Target, a ricin B lectin domain-containing protein from Candolleomyces (possibly a single domain of it): MALVVGKKIITNVQHFNRVADLEGSAVNAPIIGFKRHGQANQIFNFEPTENTQVKISIRVGNQDVYVASVDPSAGAPLRGVDGGVFSLYTVHQRPGEVFKISIESGGRDLFWTLENDAEKTRVTLQPENGGANQLWAPEAV

Starting binder, a 113-residue nanobody: EVQLVESGGGVVQPGGSLRLSCVASRIDISFYIMAWYRQTPGNQRDWLATIIITGFTAYADSVKGRFTVSRDNAKNTVYLQMNSLRPEDTALYYCRDNRDDYWGQGTLVTVSS

A model of the two together, with the target as the first chain:
């Protein structure tokens, strides 16, 4: 399994005019789909850990916040949190350099999902649906 | 400033095939994610297919197995091959790039006996 490592802007494959974005570049804000502008709050740093999982961070001012879901369940949002709190994600790379991103909860995987292309739609955790709204295309930064 | 010109639409019987073209200018599509949409009167535009820079493709369930998106970067052109056409595929078809807020005129496909 190849690891995704380093700084990426990630575009939703179905809602291809939206990238993952830490809303307002703010601590404890949700991750949303937003128009690409390439600023720091759209740059997600995939940091490898043991067991092929990653931590995912975003630069906010002079600190890094980490993407976390405190109680991951279907429909749960993702947030950029401080204080050393993070979640561990599995990156499922596919041919053609697209990804799915999951977190395990209660013995099942939940995937980063963008449900529509409305501006500021939250990225949520959802069961695998086989659809392109759970596929993300990376752009190295 | 970007210009995307769709063509290749027409009238076809159910079960027939058409190949749509989208010729881009003022951008180099080799650096862009490209997609096809369609719109019927009174409805929002529906996503059909995406082709990313590396050539990976994804499809809406309604067209999976029947439609194929492809690109020819040397011709700055995206294609949509439509097979096994049905009356519900009757629509105005558009291509888009992932960075511009631009909609061309589209190309009309009519599937009728």

The site combines strand residues T11, E97, V98 and A137 of the target with neighbouring loops, including V13, Q14, F16, G96 and L135. Binder residues I33, A35, Y37, R96 and N98 gather around target F16, while CDR2 lies along V13, G96 to V98, L135 and A137. Numbering is sequential along each chain and follows no antibody scheme.

All structures and effects here are computational predictions, assessed at the interface and not measured. Each mutant is built on the baseline, the best design so far.

## Mutant 1: T54N + D97S + R99E

In our computational screen, T54N + D97S + R99E is predicted to weaken binding greatly. In the baseline, binder T54 hydrogen-bonds to the target's G96 backbone, D97 grazes F16, and R99 forms a salt bridge with E139 while lying near R36. The mutant has no reliable placement. Reversing the charge at 99 could turn attraction to E139 into repulsion, but the replacements cannot be separated.

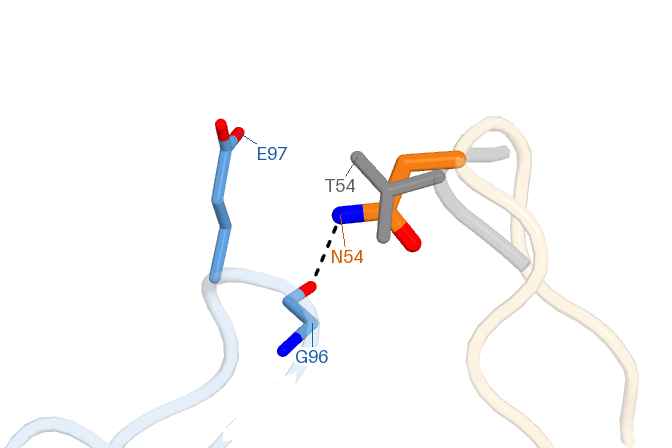
T54N beside target G96 and E97, with the old side chain gray, the new one orange and target residues blue. Here and below, any dashes link polar atoms that lie close in one sampled model; only those that persist from model to model count as bonds in the text.

## Mutant 2: F56V

The predicted effect of F56V on binding is strongly negative. The ring of F56, in CDR2, rests on target G96, V98 and L135, and with valine the complex no longer settles into a dependable arrangement. Valine is also nonpolar but probably too short to span this patch.

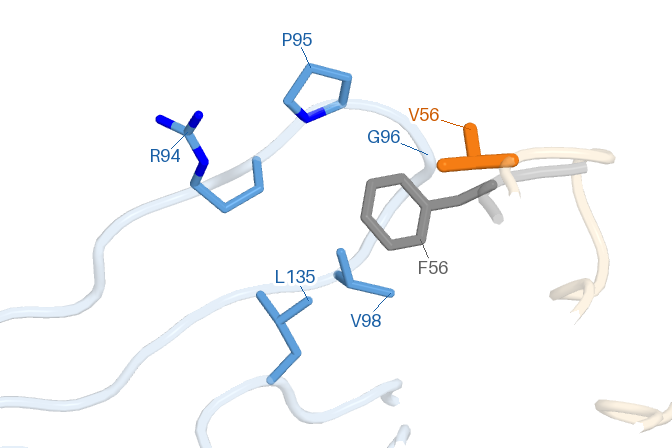
F56V with target R94, P95, G96, V98 and L135.

## Mutant 3: D97R

D97R may render the binder far less potent than the baseline, according to the prediction. CDR3 residue D97 only brushes target F16, yet arginine leaves the binding geometry uncertain. So faint a contact does not explain the result. A long, positive side chain between binder R96 and R99 might disturb the loop itself.

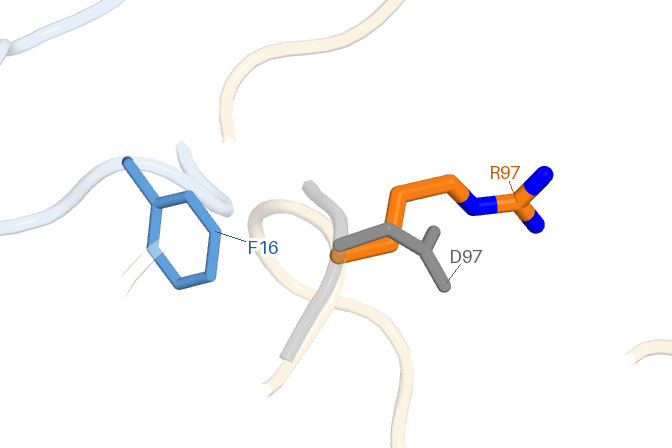
D97R laid onto the baseline pose, with target F16.

## Mutant 4: T50V + A58I

Predicted binding strength for T50V + A58I seems far lower than for the baseline. Binder T50 packs against target V13 and hydrogen-bonds to its backbone, while A58 just reaches V13 and A132. No trustworthy pose emerges. Valine keeps threonine's shape without its hydroxyl, and isoleucine adds bulk nearby, so either a lost bond or crowding could be responsible.

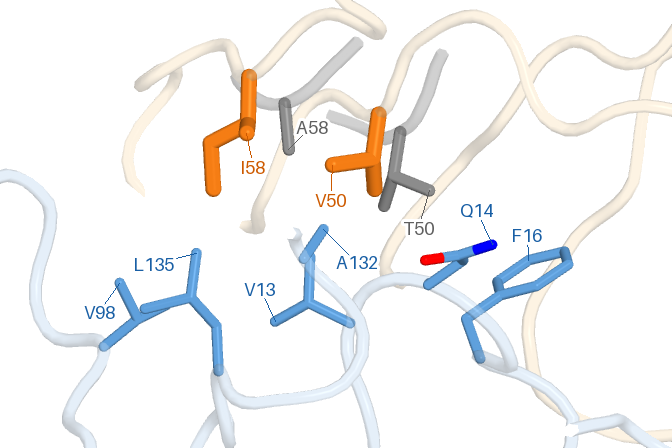
A58I and T50V with target V13, Q14, F16, V98, A132 and L135.

## Mutant 5: N98Y

Our screen predicts that N98Y sharply weakens binding. N98, in CDR3, lies against target F16, and the tyrosine mutant cannot be placed with confidence. Aromatic rings often pair well, but binder residues already surround F16 and may leave too little room for another ring here.

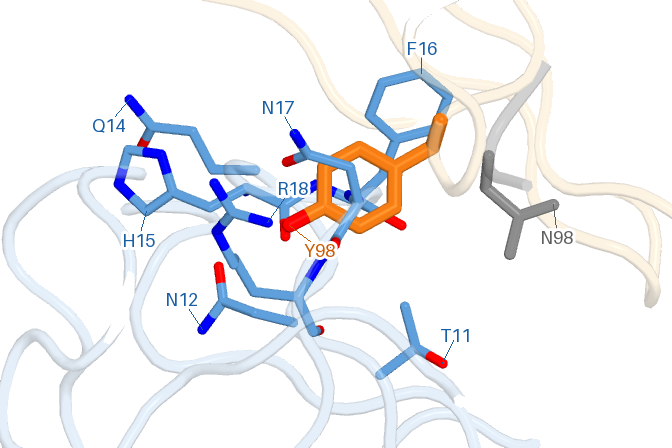
N98Y laid onto the baseline pose, with target T11, N12 and Q14 to R18.

## Mutant 6: T54I

The computed effect of T54I on binding is heavily negative. Isoleucine still touches target E97 and packs against G96, but the hydrogen bond to the G96 backbone is gone. A small polar side chain probably suits this spot beside a backbone group and a glutamate better than a larger, greasy one.

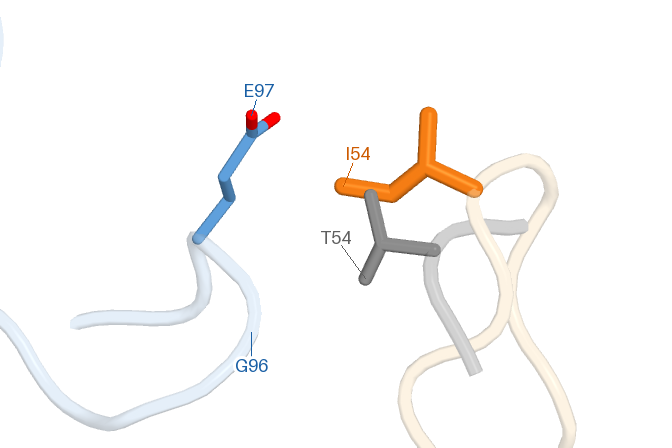
T54I with target G96 and E97.

## Mutant 7: T54P + R96G

T54P + R96G is expected to make the binder much less potent than the baseline. Proline removes the hydroxyl facing target G96 and constrains CDR2, while glycine removes the arginine side chain lying on target F16. The mutant finds no convincing position, and either replacement could account for that.

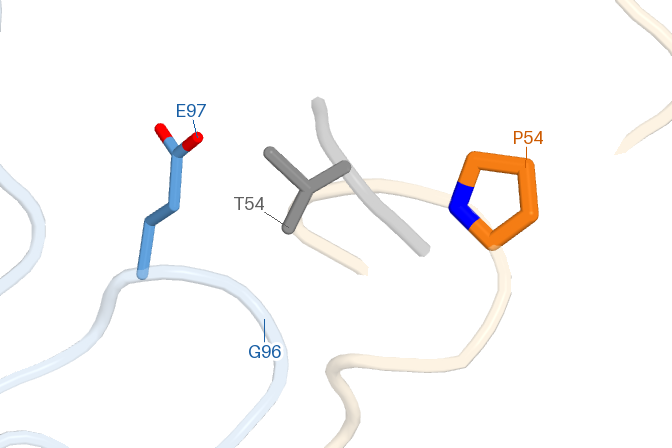
T54P laid onto the baseline pose, with target G96 and E97.

## Mutant 8: F31D + I52L

Modelled binding strength for F31D + I52L seems higher than for the baseline. Position 31, in CDR1, makes no consistent target contact before or after, and L52 packs against target A137 as I52 did. The contacts therefore do not explain the gain. Leucine may fit slightly differently, or aspartate may act through charge or loop shape. Both replacements enter the baseline.

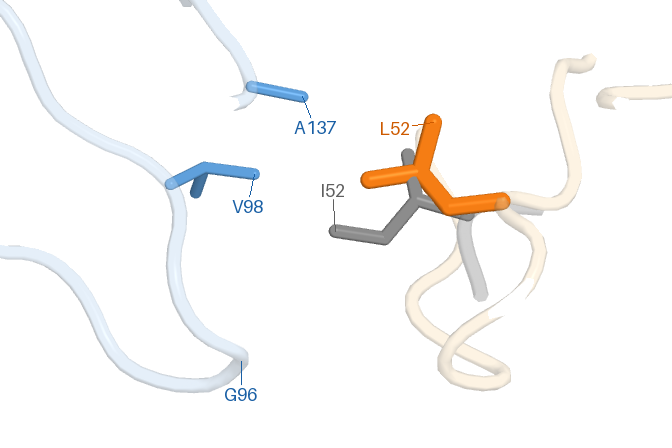
I52L with target G96, V98 and A137.

## Mutant 9: L52W + N98L

In the screen, L52W + N98L is predicted to weaken binding severely. Binder L52 meets target A137 and N98 meets F16, but the mutant has no dependable pose. Tryptophan may overfill the space by A137, although the leucine at 98 could also be at fault.

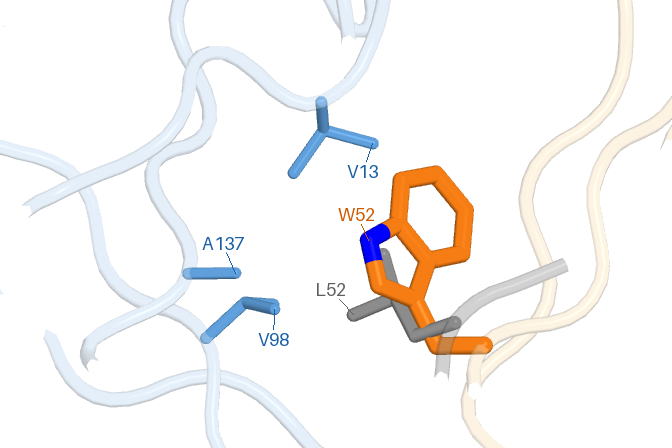
L52W with target V13, V98 and A137.

## Mutant 10: I33F + A58V + N98Q

The predicted effect of I33F + A58V + N98Q on binding is negative, despite new contacts. F33 keeps target T11 and F16 and also reaches A137, V58 packs against V13, and Q98 adds a hydrogen bond to the F16 backbone. Binder D100 gains a hydrogen bond to N17 and a salt bridge with R18, though it also approaches the like-charged E119.

Meanwhile, CDR2 loses packing between T50 and target V13, L52 and A137, and F56 and V98. The larger side chains may be displacing contacts worth more than those they add.

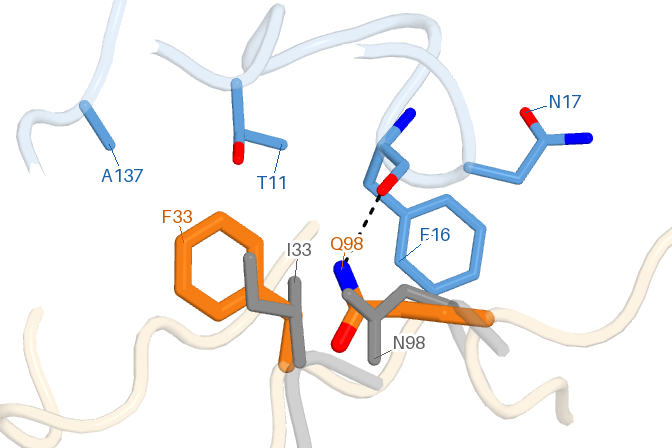
I33F and N98Q with target T11, F16, N17 and A137.

## Mutant 11: I33V + L52N + R96D

I33V + L52N + R96D may, by the prediction, leave the binder far less potent than the baseline. Valine shortens the side chain against target T11 and F16, asparagine puts a polar group by A137, and aspartate places a short acid where arginine lay along F16. All could erode nonpolar packing, but with the pose unresolved none can be singled out.

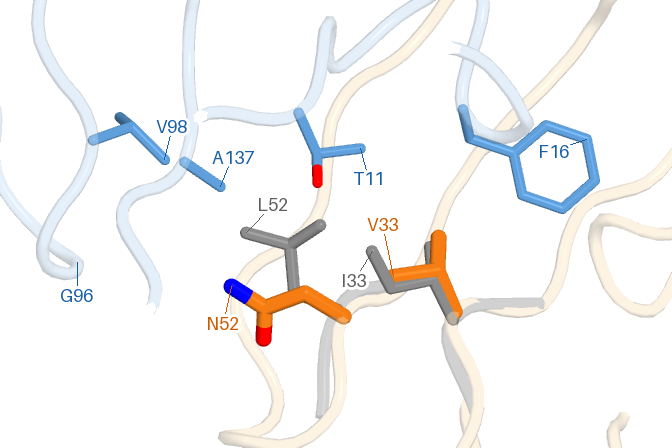
I33V and L52N laid onto the baseline pose, with target T11, F16, G96, V98 and A137.

## Mutant 12: A35G + D97T + N98P

Computed binding strength for A35G + D97T + N98P seems higher than for the baseline. G35 now only skims target F16, as T97 does and D97 did, while P98 packs against both F16 and N17. Binder T50 gains contact with F16, and R99 no longer sits close to the like-charged target R36. Glycine may make room for F16 and proline may steady CDR3, though neither is tested alone. All three are carried forward.

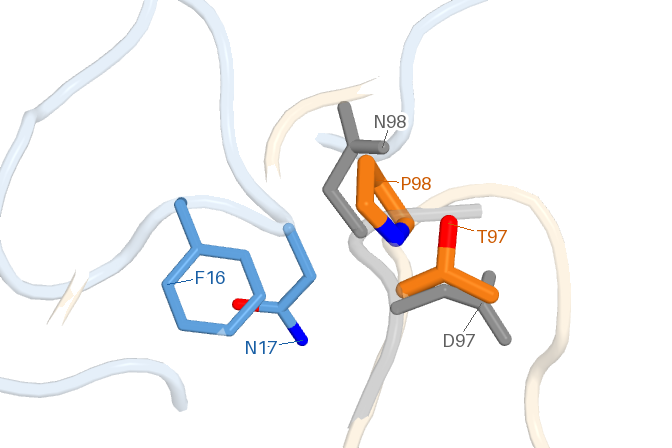
N98P and D97T with target F16 and N17.

## Mutant 13: L52T

Our screen predicts that L52T leaves binding about unchanged. Threonine gives up leucine's contact with target A137 and only grazes V98, and binder F56 loses its packing on G96. These contacts appear dispensable in this setting, suggesting that position 52 tolerates a smaller side chain. The baseline keeps L52.

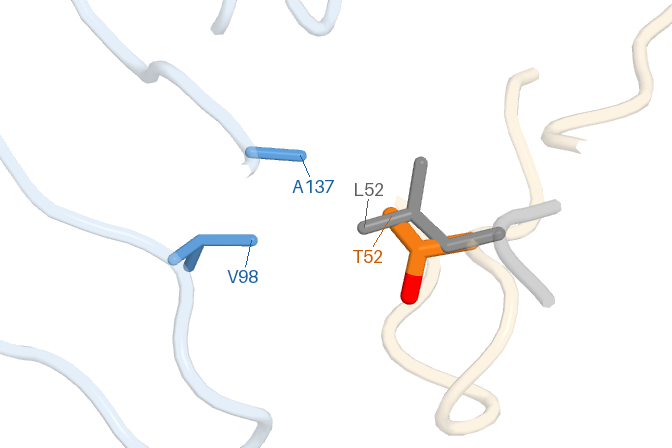
L52T with target V98 and A137.

## Mutant 14: T50W + A58F + T97F

The modelled effect of T50W + A58F + T97F on binding is strongly negative. Binder T50 hydrogen-bonds to the target's V13 backbone and packs against V13 and F16, while A58 and T97 make only glancing contact. With large rings at all three positions, no credible pose forms. Crowding and loss of the T50 hydroxyl are both plausible causes.

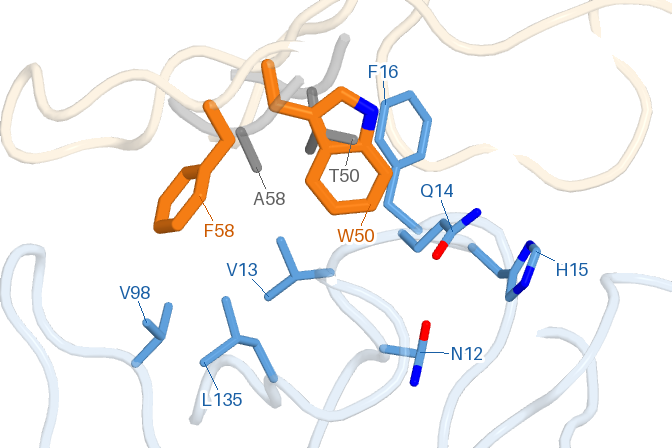
T50W and A58F with target N12 to F16, V98 and L135.

## Mutant 15: T97D

T97D is predicted to render the binder more potent than the baseline. The restored aspartate barely reaches target F16, just like threonine. The changes lie further along CDR3, where P98 leaves N17 and D100 gains a hydrogen bond to N17 and a salt bridge with R18. D97 may thus help indirectly by positioning the loop, and the gain in mutant 12 probably came from A35G, N98P or both. T97D is kept.

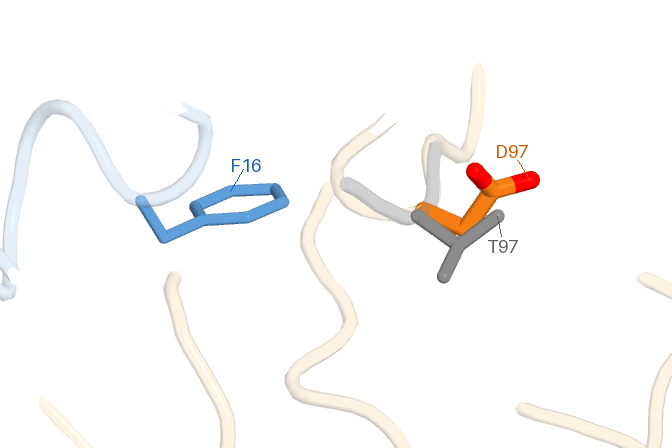
T97D with target F16.

## The resulting design

Mutant 15 is the best design overall, differing from the start by F31D + A35G + I52L + N98P. Its interface is modelled with confidence, and its predicted binding is far stronger than that of the starting nanobody.

Final sequence: EVQLVESGGGVVQPGGSLRLSCVASRIDISDYIMGWYRQTPGNQRDWLATILITGFTAYADSVKGRFTVSRDNAKNTVYLQMNSLRPEDTALYYCRDPRDDYWGQGTLVTVSS

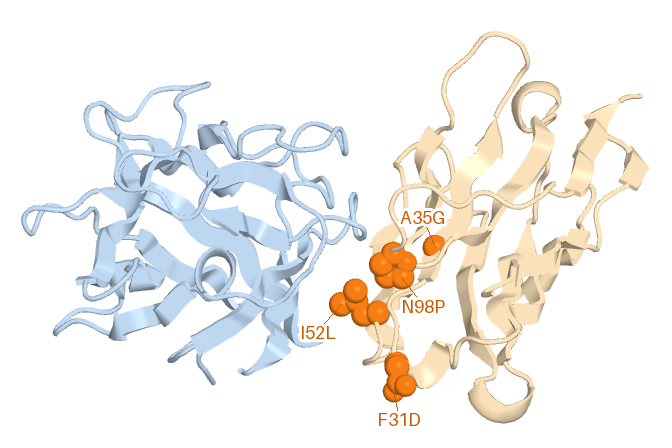
The final complex, with the target pale blue, the binder pale orange and side chains that differ from the start as orange spheres.

## What this target wants

The predictions favor a close fit around target F16, supplied by binder I33, Y37, T50, R96 and P98, with glycine at 35 accompanying the proline. Framework residue W47 covers target Q14 and A132.

In CDR2, they favor a large nonpolar ring at 56 over target V98 and L135, and threonine at 50 to hydrogen-bond to the V13 backbone, although T50 is never replaced alone. Threonine is preferred to isoleucine at 54, beside E97, even though the final model no longer shows its bond to G96. Position 52 accepts leucine or threonine.

In CDR3, they favor aspartate at 97. In the final model, binder R96 pairs with target D117, and D100 engages N17 and R18 despite the nearby E119.

The predictions argue against shrinking F56 to valine, or placing isoleucine at 54, arginine at 97 or tyrosine at 98. Added bulk at 33, 50, 52 and 58 also looks unfavorable, though that evidence comes only from combined replacements.